Editing an antibody Fv against a bacterial NIPSNAP protein

The target is a bacterial NIPSNAP domain-containing protein: MRQYQLRNYYFSSSSAAADYLLRWRLHVDSLKIFNVETHGFFSASKEPNRVVALVSYPSGANPDDVIGAYMKSEEFKADMSGFDMLQMERVETLLLTPDTNSPLY

The starting antibody Fv, numbered sequentially along each chain, is: VH: EVQLVQSGPEVKKPGASIKVSCRASGYTISQYRMTWVRQAPGQGLEWMGWILKLLYLENSAQKFQGRVTMTTDTSTSTAYMEVRSLRSDDTAVYYCARFDRVRGGGIEDDYWGQGTLVTVSS VL: DIVMTQSPLSLPVTLGQPASISCRSSRGLVDEDGYISLNWFQQRPGQSPRRLIHNASNRDSGVPDRFSGSGSRTDFTLKISRVEAEDVGVYYCMQDFKHIYTFGQGTKVEIK

The two are predicted to dock like this:
């Protein structure tokens, strides 16, 4: 079974959050190179400074190591060209184990 | 509960290095900025820098750039701050702290280590 | 770099009376969304600092309502409506605009 992770990105400004959400269109493809699947990326209703993404990793992978490698990649750097990373305040994550009856497993 | 516990006091000679540790419990250390602040005896607070490990981001005050290194060991939940080429005016209490800018669901509390006295004397 | 200037640097107060501390920044601290990157910290004798106020006027959790922050653009004030004995210590303003932090010099509050 794949490991699922809810990722909450918090930004200093609403314009930075909106910009980052647009870049998730690129992240969908660039993350696949690292065997990370994107299941959704969202603006947070009533929280304009927050972006939410649901991703999954291969069984047995270490999510932190995979994301660390991704963030060092040329693909990530290209996706984030012109983005001020200091606008990202924090990222909070929650690992999830899918139920066998879940539509995502 | 969140706790930050720092390494004990140290005495160093000029030219040496010091590495102060800060063990975090109650949260995932890599997900939040860890800030380092120092206070020379009888003086005010001075920001040294911060690290946000998960995002590979850091920043430091200009006066410390080139001689301060901040790291985080996620496996032990411990942050480190190293000052190289110590001078007598680096004598201070060194604090680790976690506080966020409160924006859109931010945290309204801060957490500080107990401080680590570093004395630099000949 | 943003310079933070506090006044006064020493503030003797009478128990039960109000106290007021000023902080001035060398530039505006308001961002495009109206967030004000101005914080107030308290350091009691022999203790680590504690944040009292964020966003210029918002109290952190558990901070008594006798503490209030106000101000606009570059001029900020921390007020204690009725000073209590546990309020002795040093108060710092701090700006965190664009994650480059600067503390003011500190204001030492003592009971006279």
């Amino acid at each position: 079974m794949r490991q699922y992770q809810l990722r909450n990105y918090y930004f200093s400004s609403s314009s930075a959050a909106a910009d980052y959400l647009l870049r998730w269109r690129l992240h969908v493809d660039s993350l696949k190179i690292f065997n990370v699947e994107t299941h959704g990326f969202f603006s947070a209703s009533k929280e304009p400074n927050r972006v939410v993404a649901l991703v999954s990793y291969p069984s047995g992978a270490n999510p932190d190591d995979v994301i660390g490698a991704y963030m060092k990649s040329e693909e990530f750097k290209a996706d984030m060209s012109g983005f001020d990373m200091l606008q990202m305040e924090r990222v909070e994550t929650l690992l999830l184990t899918p139920d066998t009856n879940s539509p995502l497993y | 509960e969140v706790q930050l516990v720092q390494s004990g006091p140290e005495v160093k000679k000029p030219g040496a290095s010091i590495k102060v540790s800060c063990r975090a419990s109650g949260y995932t250390i890599s997900q939040y900025r860890m800030t380092w602040v120092r206070q020379a005896p009888g003086q005010g607070l001075e920001w040294m820098g911060w690290i946000l490990k998960l995002l590979y981001l850091e920043n430091s005050a200009q006066k410390f750039q080139g001689r301060v290194t901040m790291t985080t060991d996620t496996s032990t939940s411990t942050a480190y701050m190293e000052v190289r080429s110590l001078r007598s005016d680096d004598t201070a209490v060194y604090y680790c702290a976690r506080f966020d800018r409160v924006r859109g669901g931010g945290i309204e509390d801060d957490y500080w280590g107990q401080g680590t006295l570093v004395t630099v004397s000949s | 770099d943003i310079v933070m200037t506090q006044s006064p640097l020493s503030l003797p107060v009478t128990l039960g009376q109000p106290a007021s501390i000023s902080c001035r920044s060398s530039r505006g601290l308001v961002d495009e969304d109206g967030y004000i990157s101005l914080n107030w910290f308290q350091q009691r004798p022999g203790q680590s600092p504690r944040r009292l106020i964020h966003n210029a006027s918002n109290r952190d959790s558990g901070v008594p309502d006798r503490f209030s922050g106000s101000g606009s653009r570059t001029d900020f004030t921390l007020k204690i409506s009725r000073v209590e004995a546990e309020d002795v210590g040093v108060y710092y303003c701090m700006q965190d605009f664009k994650h480059i932090y600067t503390f003011g010099q500190g204001t030492k509050v003592e009971i006279k």

The structures and binding effects described here, however plausible, are computed predictions and have not been measured.

What does VH Q31E + VL I100P do to predicted affinity? VH Gln31 rests against target Val91 and Glu92 and hydrogen-bonds to Thr93, while VL Ile100 makes no lasting contact. The pair raises it, and this variant becomes the parent, the design on which further edits are made. VH Glu31 keeps the old contacts and adds hydrogen bonds to the backbones of target Val91 and Thr93, and VH Asn59 now meets target Leu86. VL Pro100 stays out of the interface but could shape its loop, so neither edit can take sole credit.

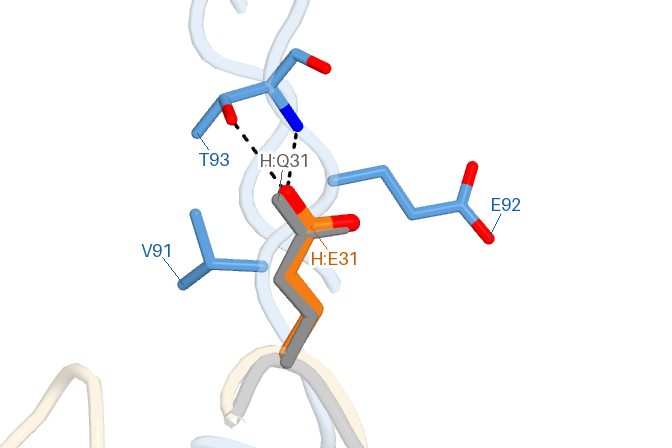
VH Q31E beside target Val91, Glu92 and Thr93, with the old side chain gray, the new one orange and target residues blue. Only one of the repeated predictions is pictured each time, with dashes for its possible hydrogen bonds; the text follows the consensus of the predictions, so the two can differ.

Should we expect VL D33T to keep, gain or lose binding? VL Asp33, in CDR-L1, hydrogen-bonds to both the backbone and side chain of target Ser14. The variant is likely to lose a great deal. Threonine only grazes Ser14, and neighboring VL Glu32 loses its bond to the backbone of target Ser15. A hydroxyl apparently cannot replace the carboxylate here.

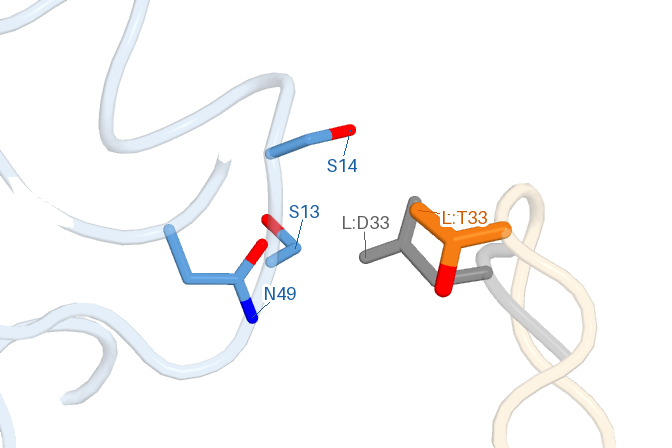
VL D33T with target Ser13, Ser14 and Asn49.

Is there any binding benefit from VH R33L? VH Arg33, in CDR-H1, forms a salt bridge with target Glu89 and hydrogen-bonds to the backbones of Leu86 and Met88. None: the edit is a severe predicted liability. The variant cannot be placed reliably on the target, plausibly because leucine offers neither the charge nor the hydrogen-bond donors of arginine.

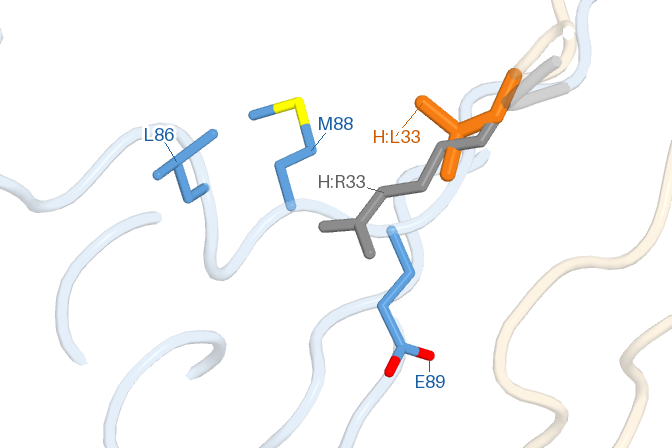
VH R33L with target Leu86, Met88 and Glu89.

Could VH L52F weaken the interaction? VH Leu52, in CDR-H2, only brushes target Met88, Glu89 and Arg90. Yes, it likely does. The ring presses against Glu89 and Arg90, but among other shifts, VH Arg33 loses its salt bridge, VH Leu55 leaves target Val91 and VH Asn59 leaves target Leu86. The extra bulk may unsettle its neighbors.

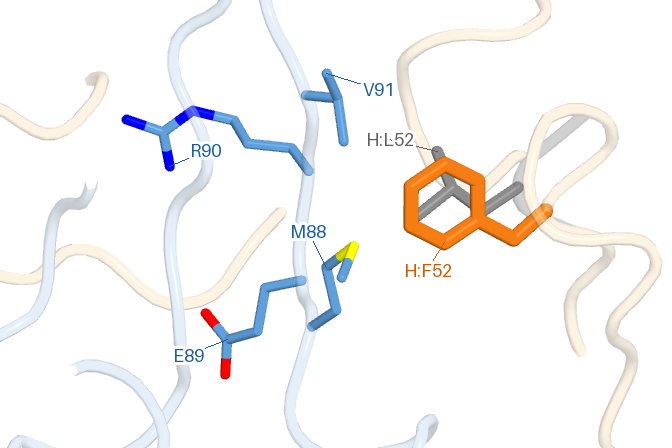
VH L52F with target Met88, Glu89, Arg90 and Val91.

What happens to binding with VH L52D, which puts an acid in place of that lightly engaged leucine? It likely goes down. Aspartate hardly reaches target Glu89, and VH Glu31 loses its bonds to the backbones of target Val91 and Thr93. A negative charge near Glu89 may be unwelcome.

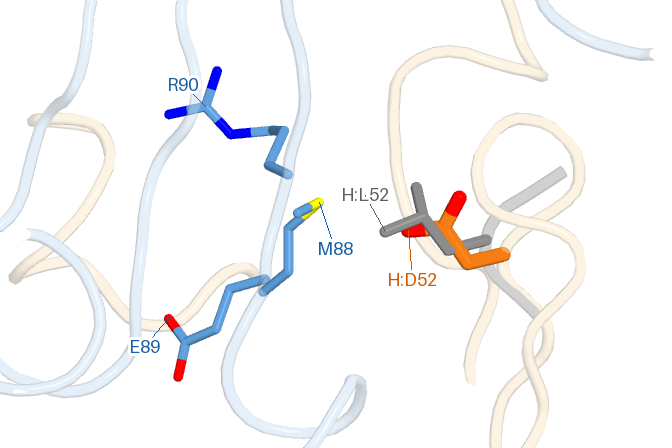
VH L52D with target Met88, Glu89 and Arg90.

What does VH E31H do to predicted affinity? The parent's VH Glu31 lies along target Val91 and Glu92 and bonds to both the backbone and side chain of Thr93. The edit lowers it. Histidine keeps the backbone-to-backbone bond with Val91 but merely leans on Thr93, which suggests that hydrogen bonding to this threonine is worth more than touching it.

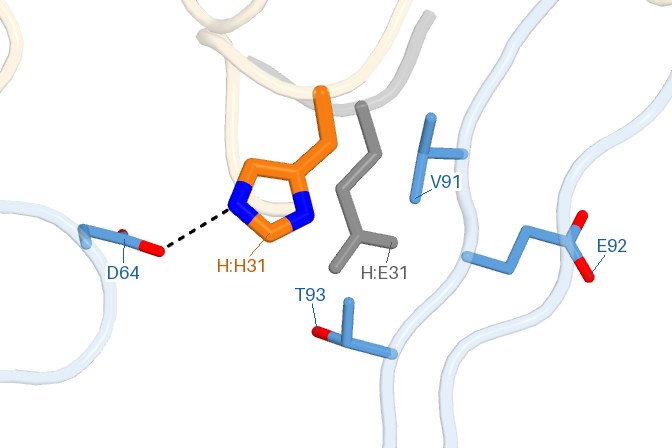
VH E31H with target Asp64, Val91, Glu92 and Thr93.

Is VH Y32K expected to keep, gain or lose binding? VH Tyr32 lies against target Arg90 and Glu92 and hydrogen-bonds to the latter. A large loss is likely. Lysine makes a salt bridge with Glu92, but it also brings positive charge close to Arg90, and that repulsion may outweigh the gain.

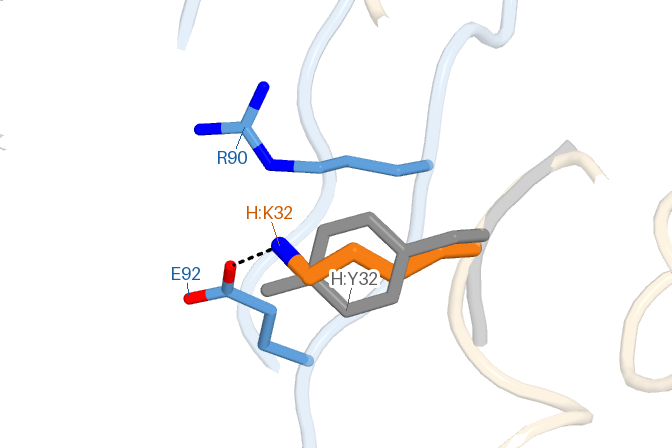
VH Y32K with target Arg90 and Glu92.

Does any benefit come from VH R33F, which swaps a ring for the arginine that holds target Glu89 and the nearby backbone? None; it is predicted to do serious harm. As with leucine, no dependable bound arrangement emerges. Hydrophobic bulk, whether branched or aromatic, seems unable to substitute for arginine's polar contacts.

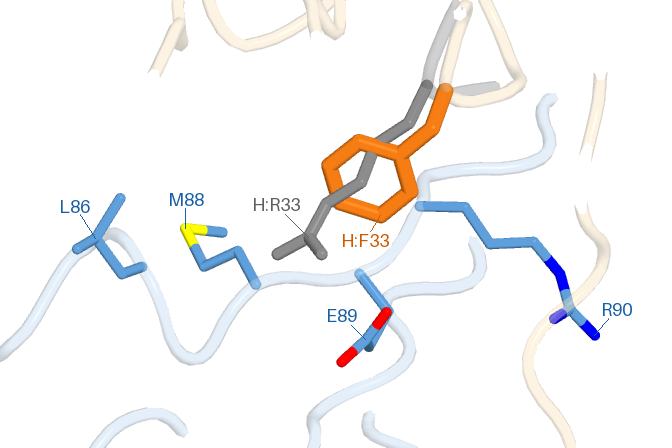
VH R33F, laid onto the parent's pose, with target Leu86, Met88, Glu89 and Arg90.

Could VH Y32A weaken the interaction by removing the ring that spans target Arg90 and Glu92? That is unlikely; it should stay similar, and the parent is retained. Alanine scarcely reaches Arg90, and VH Arg98 now sits near that like charge. The contacts do not explain why losing the tyrosine costs so little.

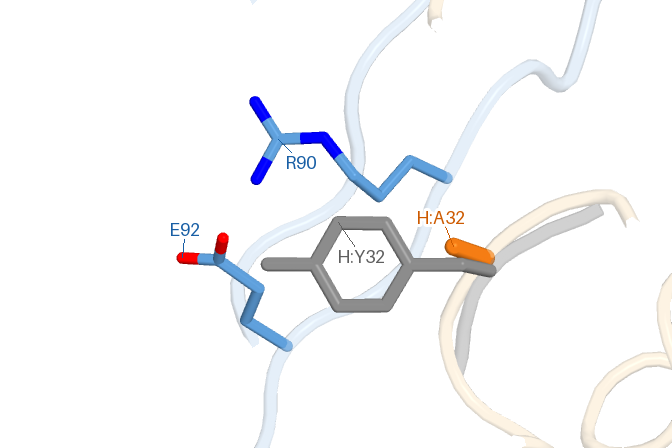
VH Y32A with target Arg90 and Glu92.

What happens to binding when VH E31L replaces the glutamate bonded to target Thr93? It likely falls sharply. The modelled complex is too uncertain to read contacts from. Leucine's side chain cannot hydrogen-bond at all, which may be why it fares worse than histidine.

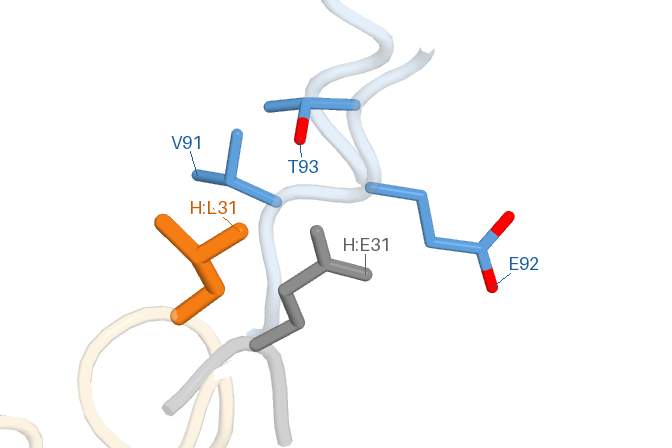
VH E31L with target Val91, Glu92 and Thr93.

Would VL D33Q keep, gain or lose binding, with an amide replacing the aspartate that grips target Ser14? It is likely to lose heavily. Glutamine bonds to the serine's side chain but not its backbone, and VL Glu32 again lets go of the target's Ser15 backbone. New contacts from VH Val102 to target Tyr10 and Glu89 do not compensate. Both replacements of VL Asp33 point to those backbone bonds as important.

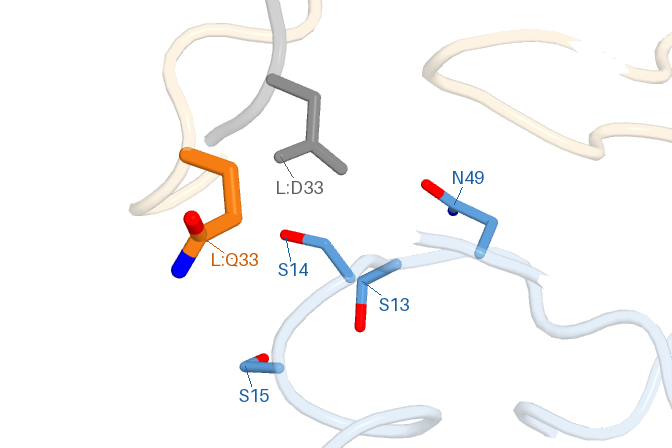
VL D33Q with target Ser13, Ser14, Ser15 and Asn49.

Is there any benefit from VH Y32L, another replacement for the tyrosine on target Arg90 and Glu92? No, it is a predicted liability. Leucine keeps contact with Arg90 but not Glu92, and VH Arg33 loses its salt bridge. Since alanine is tolerated, the trouble may be leucine's branched shape more than the missing tyrosine.

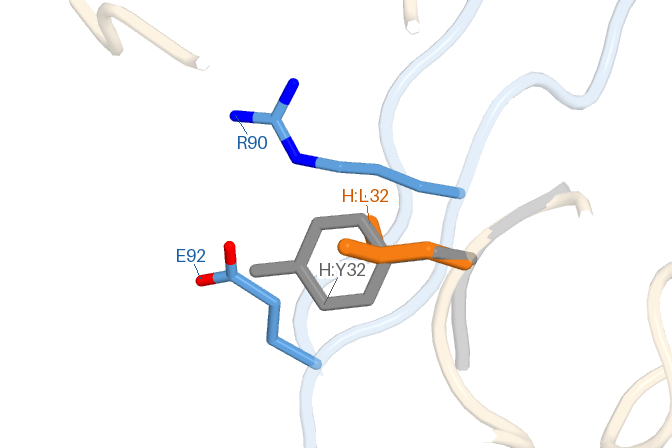
VH Y32L with target Arg90 and Glu92.

Could VH L52Q + VH R101L weaken the interaction? VH Leu52 skims target Met88 through Arg90, and VH Arg101, in CDR-H3, rests on Glu89. Probably not; binding should hold steady, and the pair is not carried forward. VH Gln52 makes only glancing contacts, VH Leu101 still rests on Glu89, and VH Leu55 picks up target Arg90. Both positions may have some latitude, though opposing effects could be cancelling.

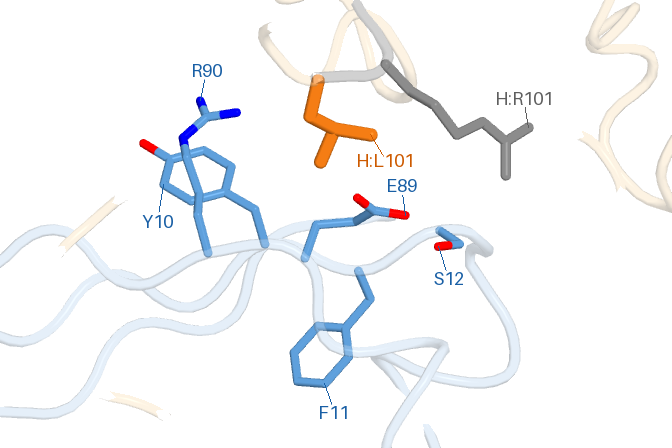
VH R101L with target Tyr10, Phe11, Ser12, Glu89 and Arg90.

What happens to binding in the VH L54Y variant? VH Leu54, in CDR-H2, contacts only target Val91. Binding likely goes up, and this variant becomes the parent. Tyrosine keeps Val91, extends to target Arg7, Ile67 and Thr93, and hydrogen-bonds to Arg7. A ring with a polar tip seems well suited to this partly greasy, partly polar patch.

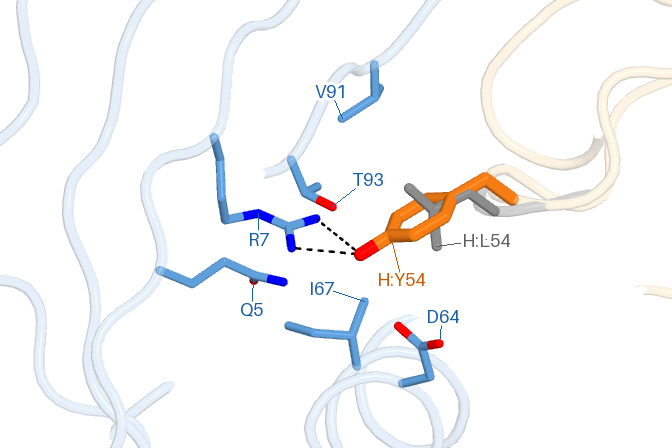
VH L54Y with target Arg7, Ile67, Val91 and Thr93.

What does VH Y32R + VH G105L do to predicted affinity? VH Tyr32 still spans target Arg90 and Glu92, while VH Gly105 just reaches target Tyr10 and Glu47. Nothing meaningful changes, so the parent stays. Like lysine, VH Arg32 forms a salt bridge with Glu92 while approaching the positive Arg90, and VH Leu105 settles against Tyr10. Arginine may fit better than lysine, or the leucine may offset a penalty; the pair cannot tell us which.

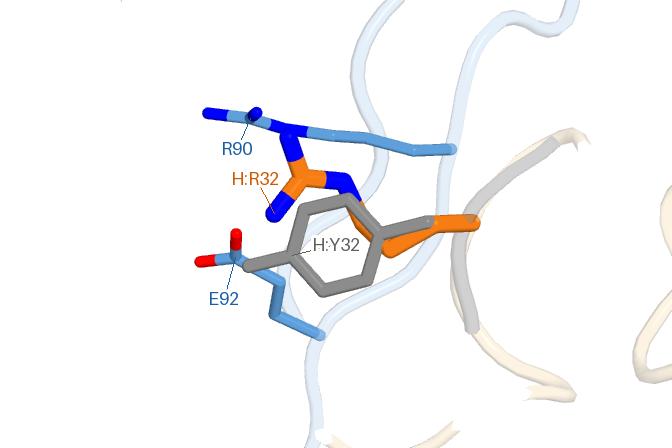
VH Y32R with target Arg90 and Glu92.

With VH Tyr54 in place, should VH L52F keep, gain or lose binding? VH Leu52 still makes only light contact with target Met88, Glu89 and Arg90. The variant is likely to lose binding. Phenylalanine sits against those residues, but VH Arg33 loses its salt bridge, VH Tyr54 trades target Thr93 for Met71, and VH Leu55 trades target Met71 for Met85. Crowding is again a reasonable reading.

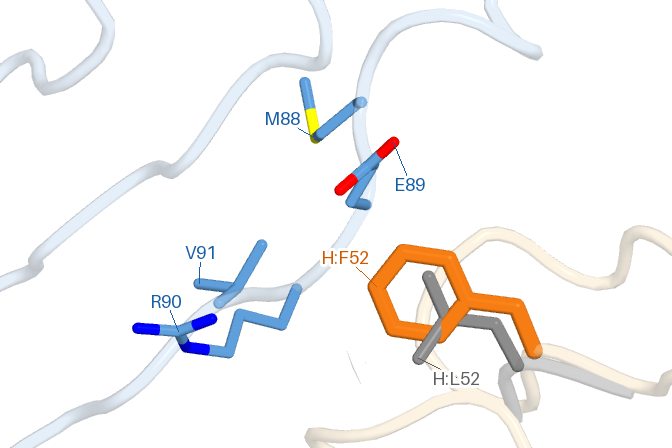
VH L52F with target Met88, Glu89, Arg90 and Val91.

Is there any binding benefit from VH L55A? VH Leu55 nestles against target Met71, Met88 and Val91. Yes, there is a predicted benefit, and the edit is kept. Alanine contacts only Met88, while VH Leu52 closes in on target Glu89. There are apparent costs: VH Glu31 loses its bond to the target's Thr93 side chain and nears the like-charged Glu92, VH Tyr32 no longer lies against Glu92, and VH Arg33 loses its salt bridge. A smaller residue may let the loop seat more comfortably, but the contacts alone do not explain the gain. The result also cautions against blaming earlier losses on that salt bridge alone.

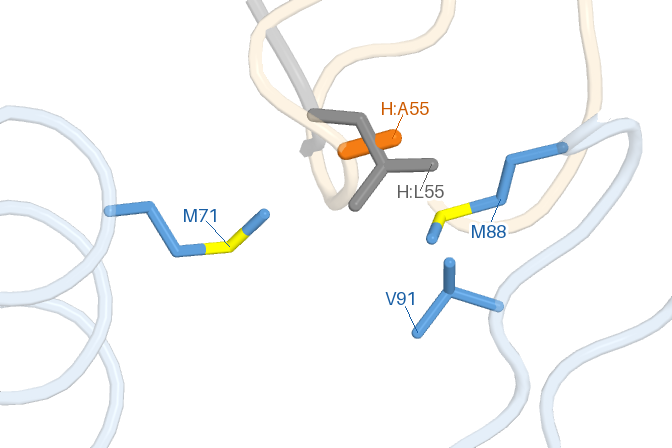
VH L55A with target Met71, Met88 and Val91.

The best design carries VH Q31E + VH L54Y + VH L55A + VL I100P. It is predicted to bind far better than the start, with a confidently modelled interface, and its sequence is: VH: EVQLVQSGPEVKKPGASIKVSCRASGYTISEYRMTWVRQAPGQGLEWMGWILKYAYLENSAQKFQGRVTMTTDTSTSTAYMEVRSLRSDDTAVYYCARFDRVRGGGIEDDYWGQGTLVTVSS VL: DIVMTQSPLSLPVTLGQPASISCRSSRGLVDEDGYISLNWFQQRPGQSPRRLIHNASNRDSGVPDRFSGSGSRTDFTLKISRVEAEDVGVYYCMQDFKHPYTFGQGTKVEIK

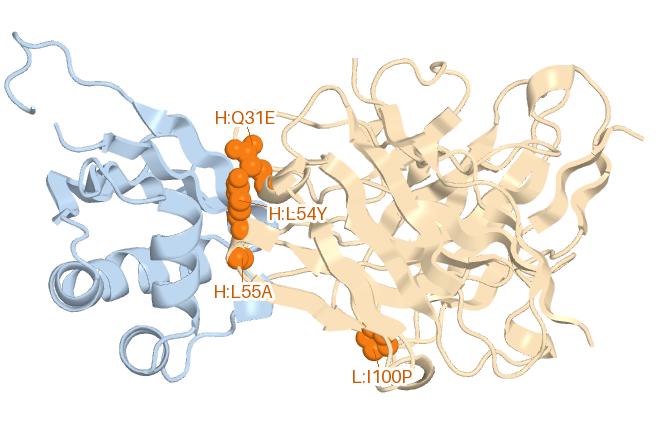
The whole final complex, with the target pale blue, the binder pale orange and side chains that differ from the start as orange spheres.

Against this target, the predictions favor polar side chains that hydrogen-bond to exposed backbone. That means arginine at VH 33 for target Leu86 and Met88, aspartate at VL 33 for target Ser14, and glutamate at VH 31 for target Thr93. In CDR-H2 they favor a small alanine at VH 55 and tyrosine at VH 54, although that tyrosine retains only its contact with target Val91 in the final model. VH Trp50, Tyr56 and Leu57 cover target Leu86, Met71 and Met85 respectively, but no variant tests them.

The predictions disfavor hydrophobic replacements at VH 33, leucine or histidine at VH 31, neutral stand-ins for VL Asp33, and a bulky ring or an acid at VH 52. At VH 32, beside the target's oppositely charged Arg90 and Glu92, they accept tyrosine or alanine and count against lysine or leucine.